# Designing a minibinder against a Bacteroidales ABC transporter

The target is the ATP-binding protein of an ABC transporter from Bacteroidales.

Target sequence: MIQANNLTFGYRGSKHNVFDGLSLRLDESRIYGLLGKNGMGKSTLLYLTAGLLKPQKGSITVNGFDAGRRHPEMLQELYLVPEEYDLPDMSLESYTKIHEDFYPRFSREILRKCLSDFEMPGEVDMKQLSMGQKKKVYMSFALATGCRLLLMDEPTNGLDIPSKAGFRKVVAGNMADGSSLIISTHQVHDIEQLLDHILILDNSRLLLDASTEEVMETYSFGIRQPAEMDDTVLYAEPSVQGNHVITRRREGDGETVINLELLFNAVTSGKLK

Starting binder sequence: MSKKNNEKYNKPNVLFLYIRVALLKSFVEKKDPKERKYYMKKLDELEEELEKAADDEDFKKARELQDELLELYGEVK

Folding the sequences together gives this model.
């Protein structure tokens, strides 16, 4: 569980804070999509959660620990996959030997399974990997830690199409029971099938904080031909197939599949509540 | 040799190394008093340098500190 209370933070040398009084609460056993355009504070929120940054005002706690105090008990149950990283010049086996002792539930079996699902070789010189291969190794290692909280910053950026499908399968198949994942991305298509909760961050404000169930109870997503358009449409975007629309769900209507990109655009443009 | 190809992209990795310093400190706390004092001093200095490197976006320094951290892992374990 993550609790942010009136969180205020700005980088040194910046005249503007990234956050001015942000409050939020994230529950356990959820897959959160932290969505937003680049530069809207997504990575900064993950870094504050992981204890890499310290707030100027307010607080953020992870499972009751003040994240800014960097308690080892918190850190051994939290793993951050950053967007960009430079892996050391060593074998994966040597890297694993160095780091596995820091994570009480580390599983080499899960590591091997994730790498296999990503079609990675079992022995690699990590320095020689492409950026996409580095992401696969680091994500596999993160899942292998068995941490109760995983934070992934733009995890699909730089992956090809088959590898993006592999990412979804690897996450769904290898997360520990009761663990939580926060995926920060602006590429909503890559993760929309994984999420059970949607957060939209814009200008360091939380524009949406809702479960996918709440979204499906409130809104309907569909396609309307031009002749079918009327004043019940809350938001629309044209396409080859007709207009992709958001309407308010009516009593007796069936559930529709969330169009996450359409929802994101509607919310960030100010056309939904 | 030079590793400037990741200079802009290494910022998150610099910040992440700080967490690993904290975890290694927990192992050092269990050492005998002479080793604990020696390694804790090294880790405190590394932590301070990592925070400064992250603030200054000094990725060359961050790479040097990453190498030092890996060396300390081997010595402590």
């Amino acid at each position: 569980m993550i609790q942010a209370n009136n969180l205020t933070f700005g980088y040194r040398g910046s005249k503007h804070n990234v956050f001015d009084g942000l409050s939020l609460r994230l529950d356990e056993s959820r897959i959160y999509g932290l969505l937003g355009k680049n530069g809207m504070g997504k990575s900064t929120l993950l870094y504050l959660t992981a204890g890499l940054l310290k707030p100027q005002k307010g607080s953020i706690t992870v499972n009751g620990f003040d994240a800014g105090r960097r308690h080892p008990e918190m850190l051994q149950e939290l793993y951050l996959v950053p967007e960009e990283y430079d892996l050391p010049d060593m074998s994966l086996e040597s890297y694993t030997k160095i780091h596995e002792d820091f994570y009480p539930r580390f599983s080499r079996e899960i590591l091997r399974k994730c790498l296999s699902d990503f079609e990675m070789p079992g022995e690699v010189d990590m320095k020689q990997l492409s950026m996409g291969q580095k992401k696969k190794v680091y994500m596999s290692f993160a899942l292998a830690t068995g941490c109760r909280l995983l934070l992934m910053d733009e995890p699909t950026n730089g992956l090809d199409i088959p590898s993006k499908a592999g990412f979804r399968k690897v996450v769904a198949g290898n997360m520990a029971d009761g663990s939580s994942l926060i995926i920060s991305t602006h590429q909503v298509h890559d993760i929309e099938q994984l999420l059970d909760h949607i957060l939209i961050l814009d200008n360091s404000r939380l524009l949406l904080d809702a479960s996918t169930e709440e979204v499906m109870e409130t809104y309907s997503f569909g396609i309307r031909q031009p002749a079918e358009m009327d004043d019940t449409v809350l938001y629309a975007e044209p396409s080859v197939q007709g207009n992709h629309v958001i309407t308010r769900r009516r009593e007796g209507d069936g559930e529709t599949v969330i169009n996450l990109e359409l929802l994101f655009n509607a919310v960030t443009s100010g056309k939904l509540k | 040799m030079s590793k400037k190809n990741n200079e802009k992209y290494n910022k998150p990795n610099v910040l992440f190394l700080y967490i690993r310093v904290a975890l290694l400190k927990s192992f050092v706390e269990k050492k005998d008093p002479k080793e604990r004092k020696y390694y804790m001093k090294k880790l405190d200095e590394l932590e301070e340098e990592l925070e400064k490197a992250a603030d200054d976006e000094d990725f060359k320094k961050a790479r040097e500190l990453q190498d030092e951290l890996l060396e300390l892992y081997g010595e402590v374990k």

Every structure and change in binding described here is a computer prediction for that variant, not a measurement.

## The front and middle of helix 1

Problem: What does N13Q+L15Y do to the starting binder?

Solution: The pair is predicted to be harmless but no improvement, so the start remains the current lead. Binder Asn13 hydrogen-bonds to the backbone of target Glu84 and rests against Tyr85, whereas Gln13 only grazes target Asp86. Binder Tyr15 keeps leucine's contact with target Leu52 and adds Ala50 and Leu80. The loss and gain may cancel.

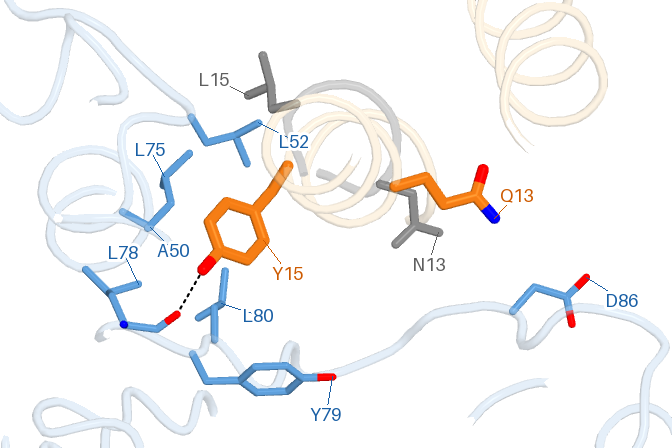
N13Q+L15Y near target Ala50, Leu52, Leu80 and Asp86, with the old binder laid onto the new pose, old side chains gray, new ones orange and target residues blue. The close-ups each come from a single predicted structure, whose polar contacts are dashed; the text goes by what most predictions agree on, which may be fewer bonds.

Problem: How does L15Y+F16K fare?

Solution: It ranks worse and is dropped. Binder Phe16 lies against target Tyr79, Leu80 and Tyr138, a largely nonpolar patch that probably suits a charged lysine poorly. The design has no reliable pose, however, so its contacts cannot confirm this.

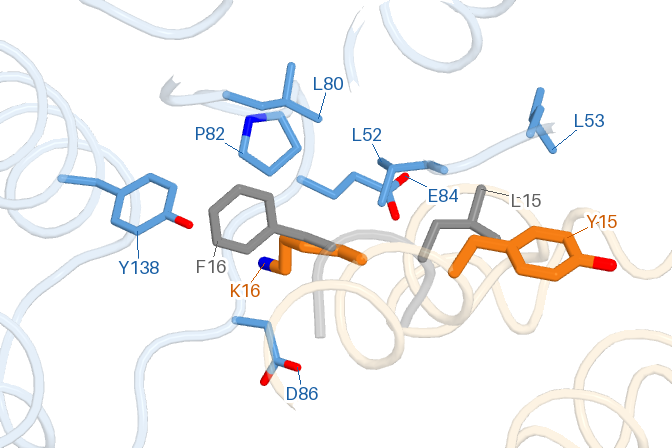
L15Y+F16K with target Leu52, Leu80, Pro82 and Tyr138.

Problem: What follows from reversing a charge with R20D?

Solution: Predicted affinity is higher, and this design becomes the current lead. Binder Arg20 only skims target Tyr79 and His99, and Asp20 is similarly tenuous at His99 and Phe102, so direct contacts explain little. The benefit may come from a shift in pose. Binder Asn13 gains a hydrogen bond to the backbone of target Asp86, and binder Phe16 trades target Tyr79 for Pro82, although binder Tyr18 loses its hydrogen bond to target Arg70.

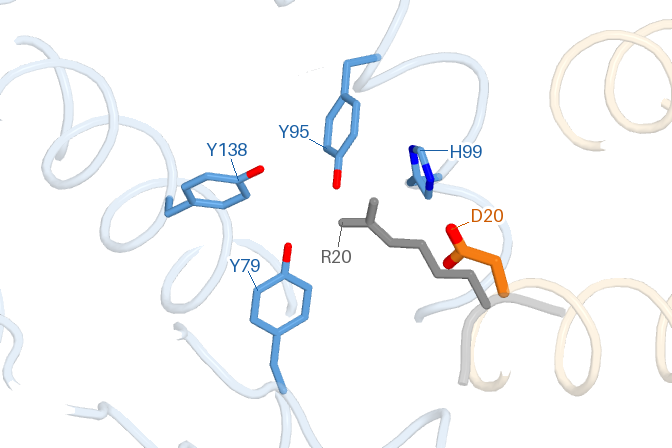
R20D beside target Tyr79, Tyr95, His99 and Tyr138.

## Along helices 1 and 3

Problem: How does L23A+Q66I, with one replacement in each helix, compare?

Solution: It ranks about level and is not kept. Binder Leu23 nestles among target Pro72, Leu75, Gln76, Phe102 and Tyr103, while the smaller Ala23 meets His99 and Phe102. Binder Gln66 brushes target Pro88, and Ile66 finds no lasting partner. The binder docks differently, so this says little about alanine's fit in the previous pose.

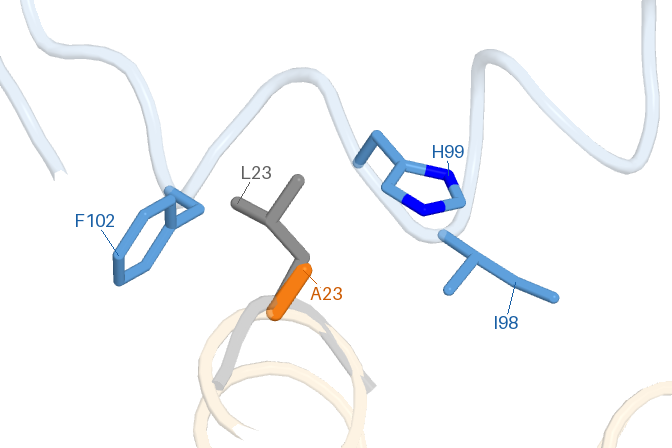
L23A near target Ile98, His99 and Phe102, with the old binder laid onto the new pose.

Problem: What does L15Y do alone?

Solution: It is predicted to be tolerated, without benefit, and the current lead keeps leucine. The larger ring reaches target Tyr47 as well as Leu52. As the pose shifts, though, binder Pro12 leaves target Tyr47 for Glu84 and Tyr85, and binder Asn13 settles against target Asp86. The contacts seem rearranged more than improved.

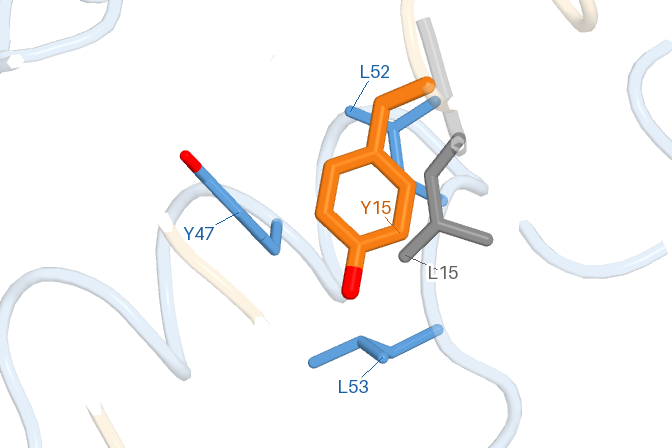
L15Y beside target Tyr47, Leu52 and Leu53.

Problem: What happens with S26Y+K77W, which puts rings in helix 1 and at the binder's C-terminus?

Solution: The pair is predicted to be harmful and is set aside. Binder Ser26 sits against target Pro72, and binder Lys77 lightly contacts target Lys97 and Asp101. The new design cannot be placed with confidence. Either bulky ring might crowd the interface, but their effects are not separated.

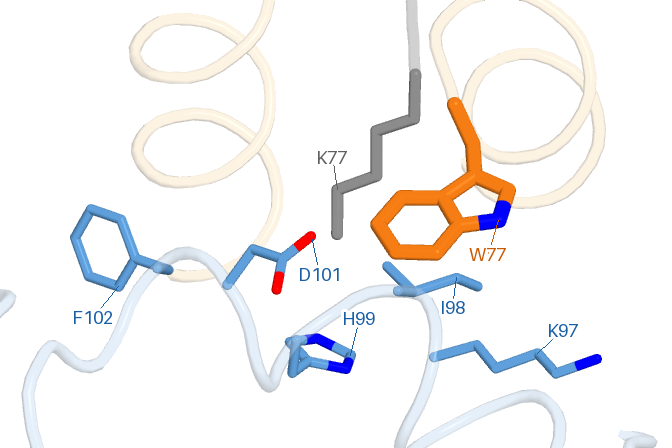
K77W near target Lys97, Ile98, Asp101 and Phe102.

Problem: Where does I19V+L24E, both in helix 1, rank?

Solution: It ranks worse, leaving the current lead unchanged. Binder Ile19 contacts target Leu52, and binder Leu24 just reaches target Phe102. No dependable pose emerges after the replacements. Valine may be too short, or glutamate's charge unwelcome beside an aromatic ring.

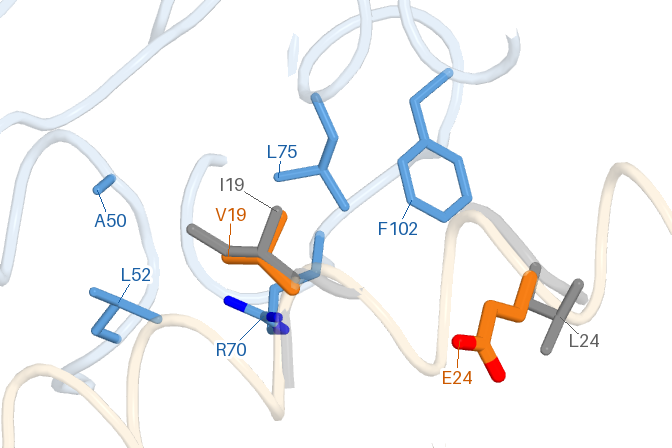
I19V+L24E with target Leu52, Leu75 and Phe102.

Problem: What is the effect of the neighboring replacements L23F+L24A?

Solution: Predicted affinity is far lower, and neither is kept. Binder Leu23 is already surrounded by target residues, including Leu75, Phe102 and Tyr103, so a rigid phenylalanine may not fit. Alanine may also forfeit binder Leu24's faint contact with target Phe102. Both explanations are tentative because the new pose is uncertain.

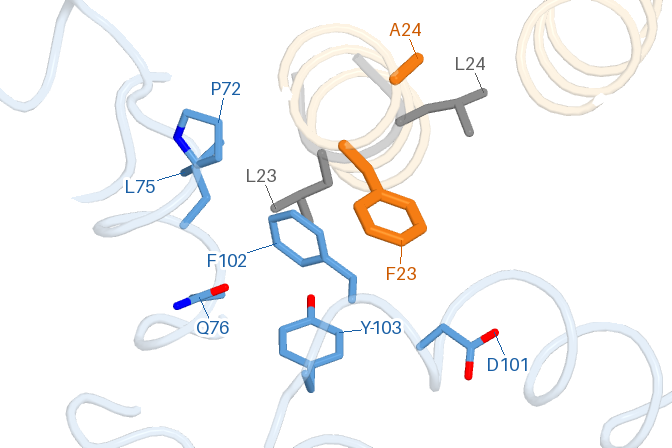
L23F+L24A with target Pro72, Leu75, Gln76, Phe102 and Tyr103.

## The far end of helix 1 and the N-terminal loop

Problem: What comes of removing a side chain with S26G?

Solution: The replacement is predicted to be helpful and joins the current lead. Binder Ser26 presses on target Pro72, which Gly26 hardly reaches. The pose shifts, bringing binder Ala22 against target Arg70. Glycine usually costs helix stability, but here the extra room may let the helix seat better.

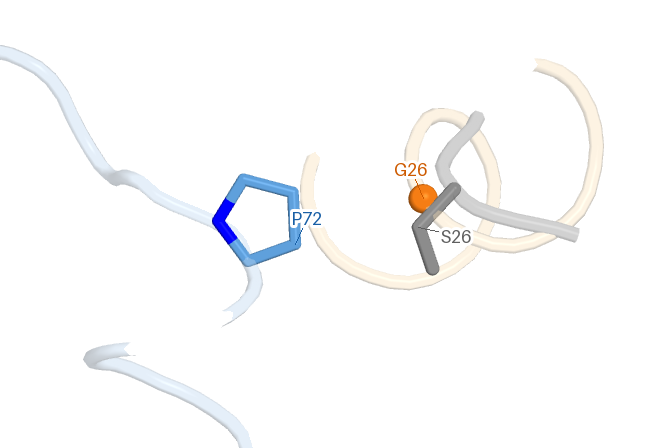
S26G opposite target Pro72.

Problem: How does S2L+N5D, in the binder's N-terminal loop, affect the ranking?

Solution: The ranking is essentially unchanged, and the current lead stays. Binder position 2 has no persistent contact as serine or leucine, and Asp5 loses only Asn5's slight contact with target Tyr11. Although the pose moves, these positions appear to contribute little.

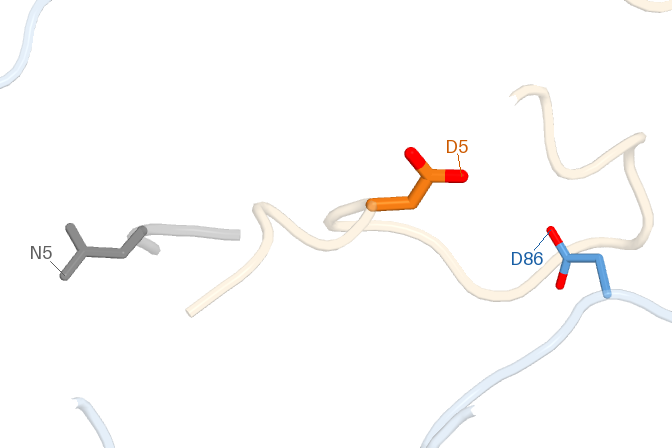
N5D with target Asp86, the old binder laid onto the new pose.

Problem: What does K8G+F16M, in the loop and helix 1, do?

Solution: It ranks better, and both replacements carry forward. Binder Gly8 grazes target Asp86, whereas Lys8 has no stable partner. Binder Met16 retains phenylalanine's contacts with target Leu80 and Pro82 but gives up Leu52. Meanwhile, binder Tyr18, Ile19 and Leu23 gain contacts with target Leu52, Leu75 and Tyr103, respectively. Flexible methionine may help its neighbors settle, but a freer loop could also contribute.

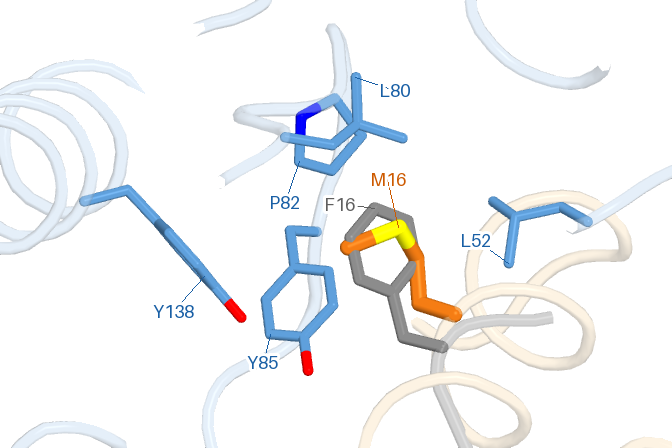
F16M among target Leu52, Leu80, Pro82 and Tyr85.

## The center of helix 1

Problem: How does M16Q compare with the current lead?

Solution: It is predicted to be damaging, so methionine stays. Binder Met16 lies on target Leu80 and Pro82, while Gln16 only skirts Tyr79 and Tyr103. In the shifted pose, binder Ile19 loses target Leu52 and binder Ala22 loses target Arg70. Glutamine is close to methionine in size, which suggests that polarity is the trouble, in keeping with the earlier lysine design.

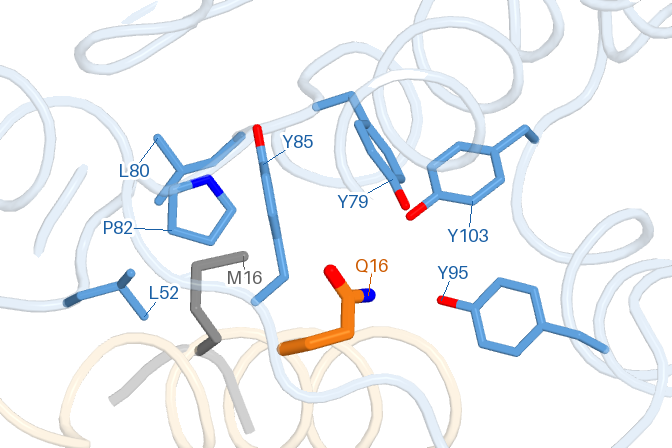
M16Q near target Tyr79, Leu80, Pro82 and Tyr103.

Problem: What happens when I19L exchanges one isomer for another?

Solution: Predicted affinity is lower, and isoleucine is retained. Both side chains contact target Leu52 and Leu75, but with leucine, binder Tyr18 loses target Leu52 and binder Ala22 loses target Arg70. Isoleucine's particular shape may hold the helix where those neighbors can engage.

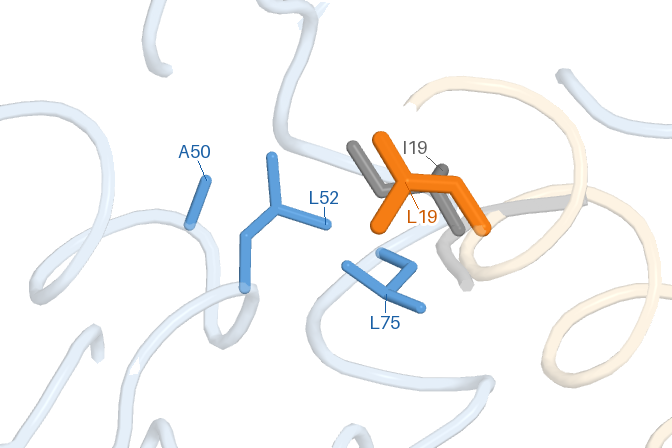
I19L beside target Ala50, Leu52 and Leu75.

Problem: How does L15Y+Y18I fare?

Solution: It ranks far better and becomes the current lead. Binder Tyr15 adds target Tyr47 to the Leu52 contact, while binder Ile18 meets target Leu52 and Arg70 as tyrosine does. Binder Asp20 now hydrogen-bonds to target His99 and leans on Phe102, and binder Glu51 forms a salt bridge with target Arg70. In exchange, binder Met16, Ile19 and Leu70 lose target Leu80, Leu75 and Ile98, respectively. L15Y alone is neutral in an earlier design, so the gain may depend on Ile18 or on the combination, but Y18I is never tested separately.

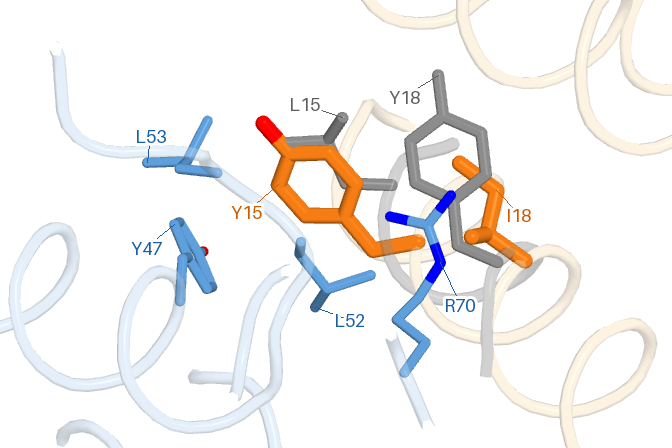
L15Y+Y18I with target Tyr47, Leu52, Leu53 and Arg70.

## The whole interface

The best design carries K8G+L15Y+F16M+Y18I+R20D+S26G. It ranks far better than the start and has a confidently predicted interface.

Final binder sequence: MSKKNNEGYNKPNVYMLIIDVALLKGFVEKKDPKERKYYMKKLDELEEELEKAADDEDFKKARELQDELLELYGEVK

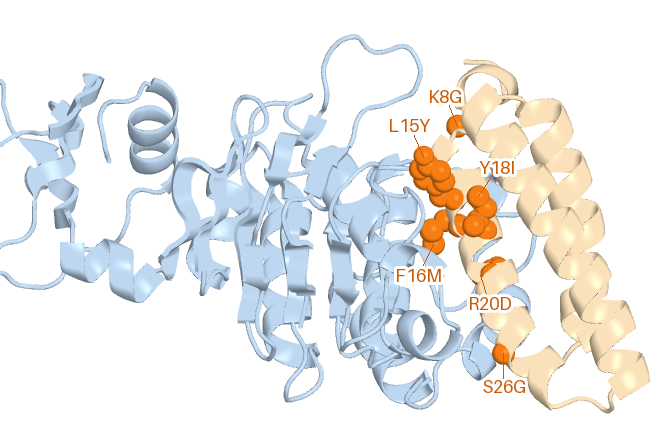
The final complex, with the target pale blue, the binder pale orange and side chains that differ from the start as orange spheres.

The predictions favor a mostly nonpolar face on helix 1. Binder Tyr15, Ile18 and Ile19 gather around target Leu52, with the tyrosine also reaching Tyr47. Binder Met16 covers target Pro82 and Tyr85, while binder Leu23, Leu24 and Phe27, joined by Tyr73 from helix 3, surround target Phe102.

Aspartate is favored over arginine at binder position 20, facing target His99, and glycine over serine at position 26. Other polar contacts accompany the best design, though none is tested alone. Binder Asn10, Asn13 and Lys77 hydrogen-bond to the target backbone, binder Glu47 and Glu51 pair with target Arg70, and binder Asp55 pairs with target Arg12.

The predictions argue against a polar side chain at binder position 16 and leucine at 19. With less certainty about which replacement is responsible, they also disfavor large rings at 26 and 77, valine at 19 with glutamate at 24, and especially phenylalanine at 23 with alanine at 24.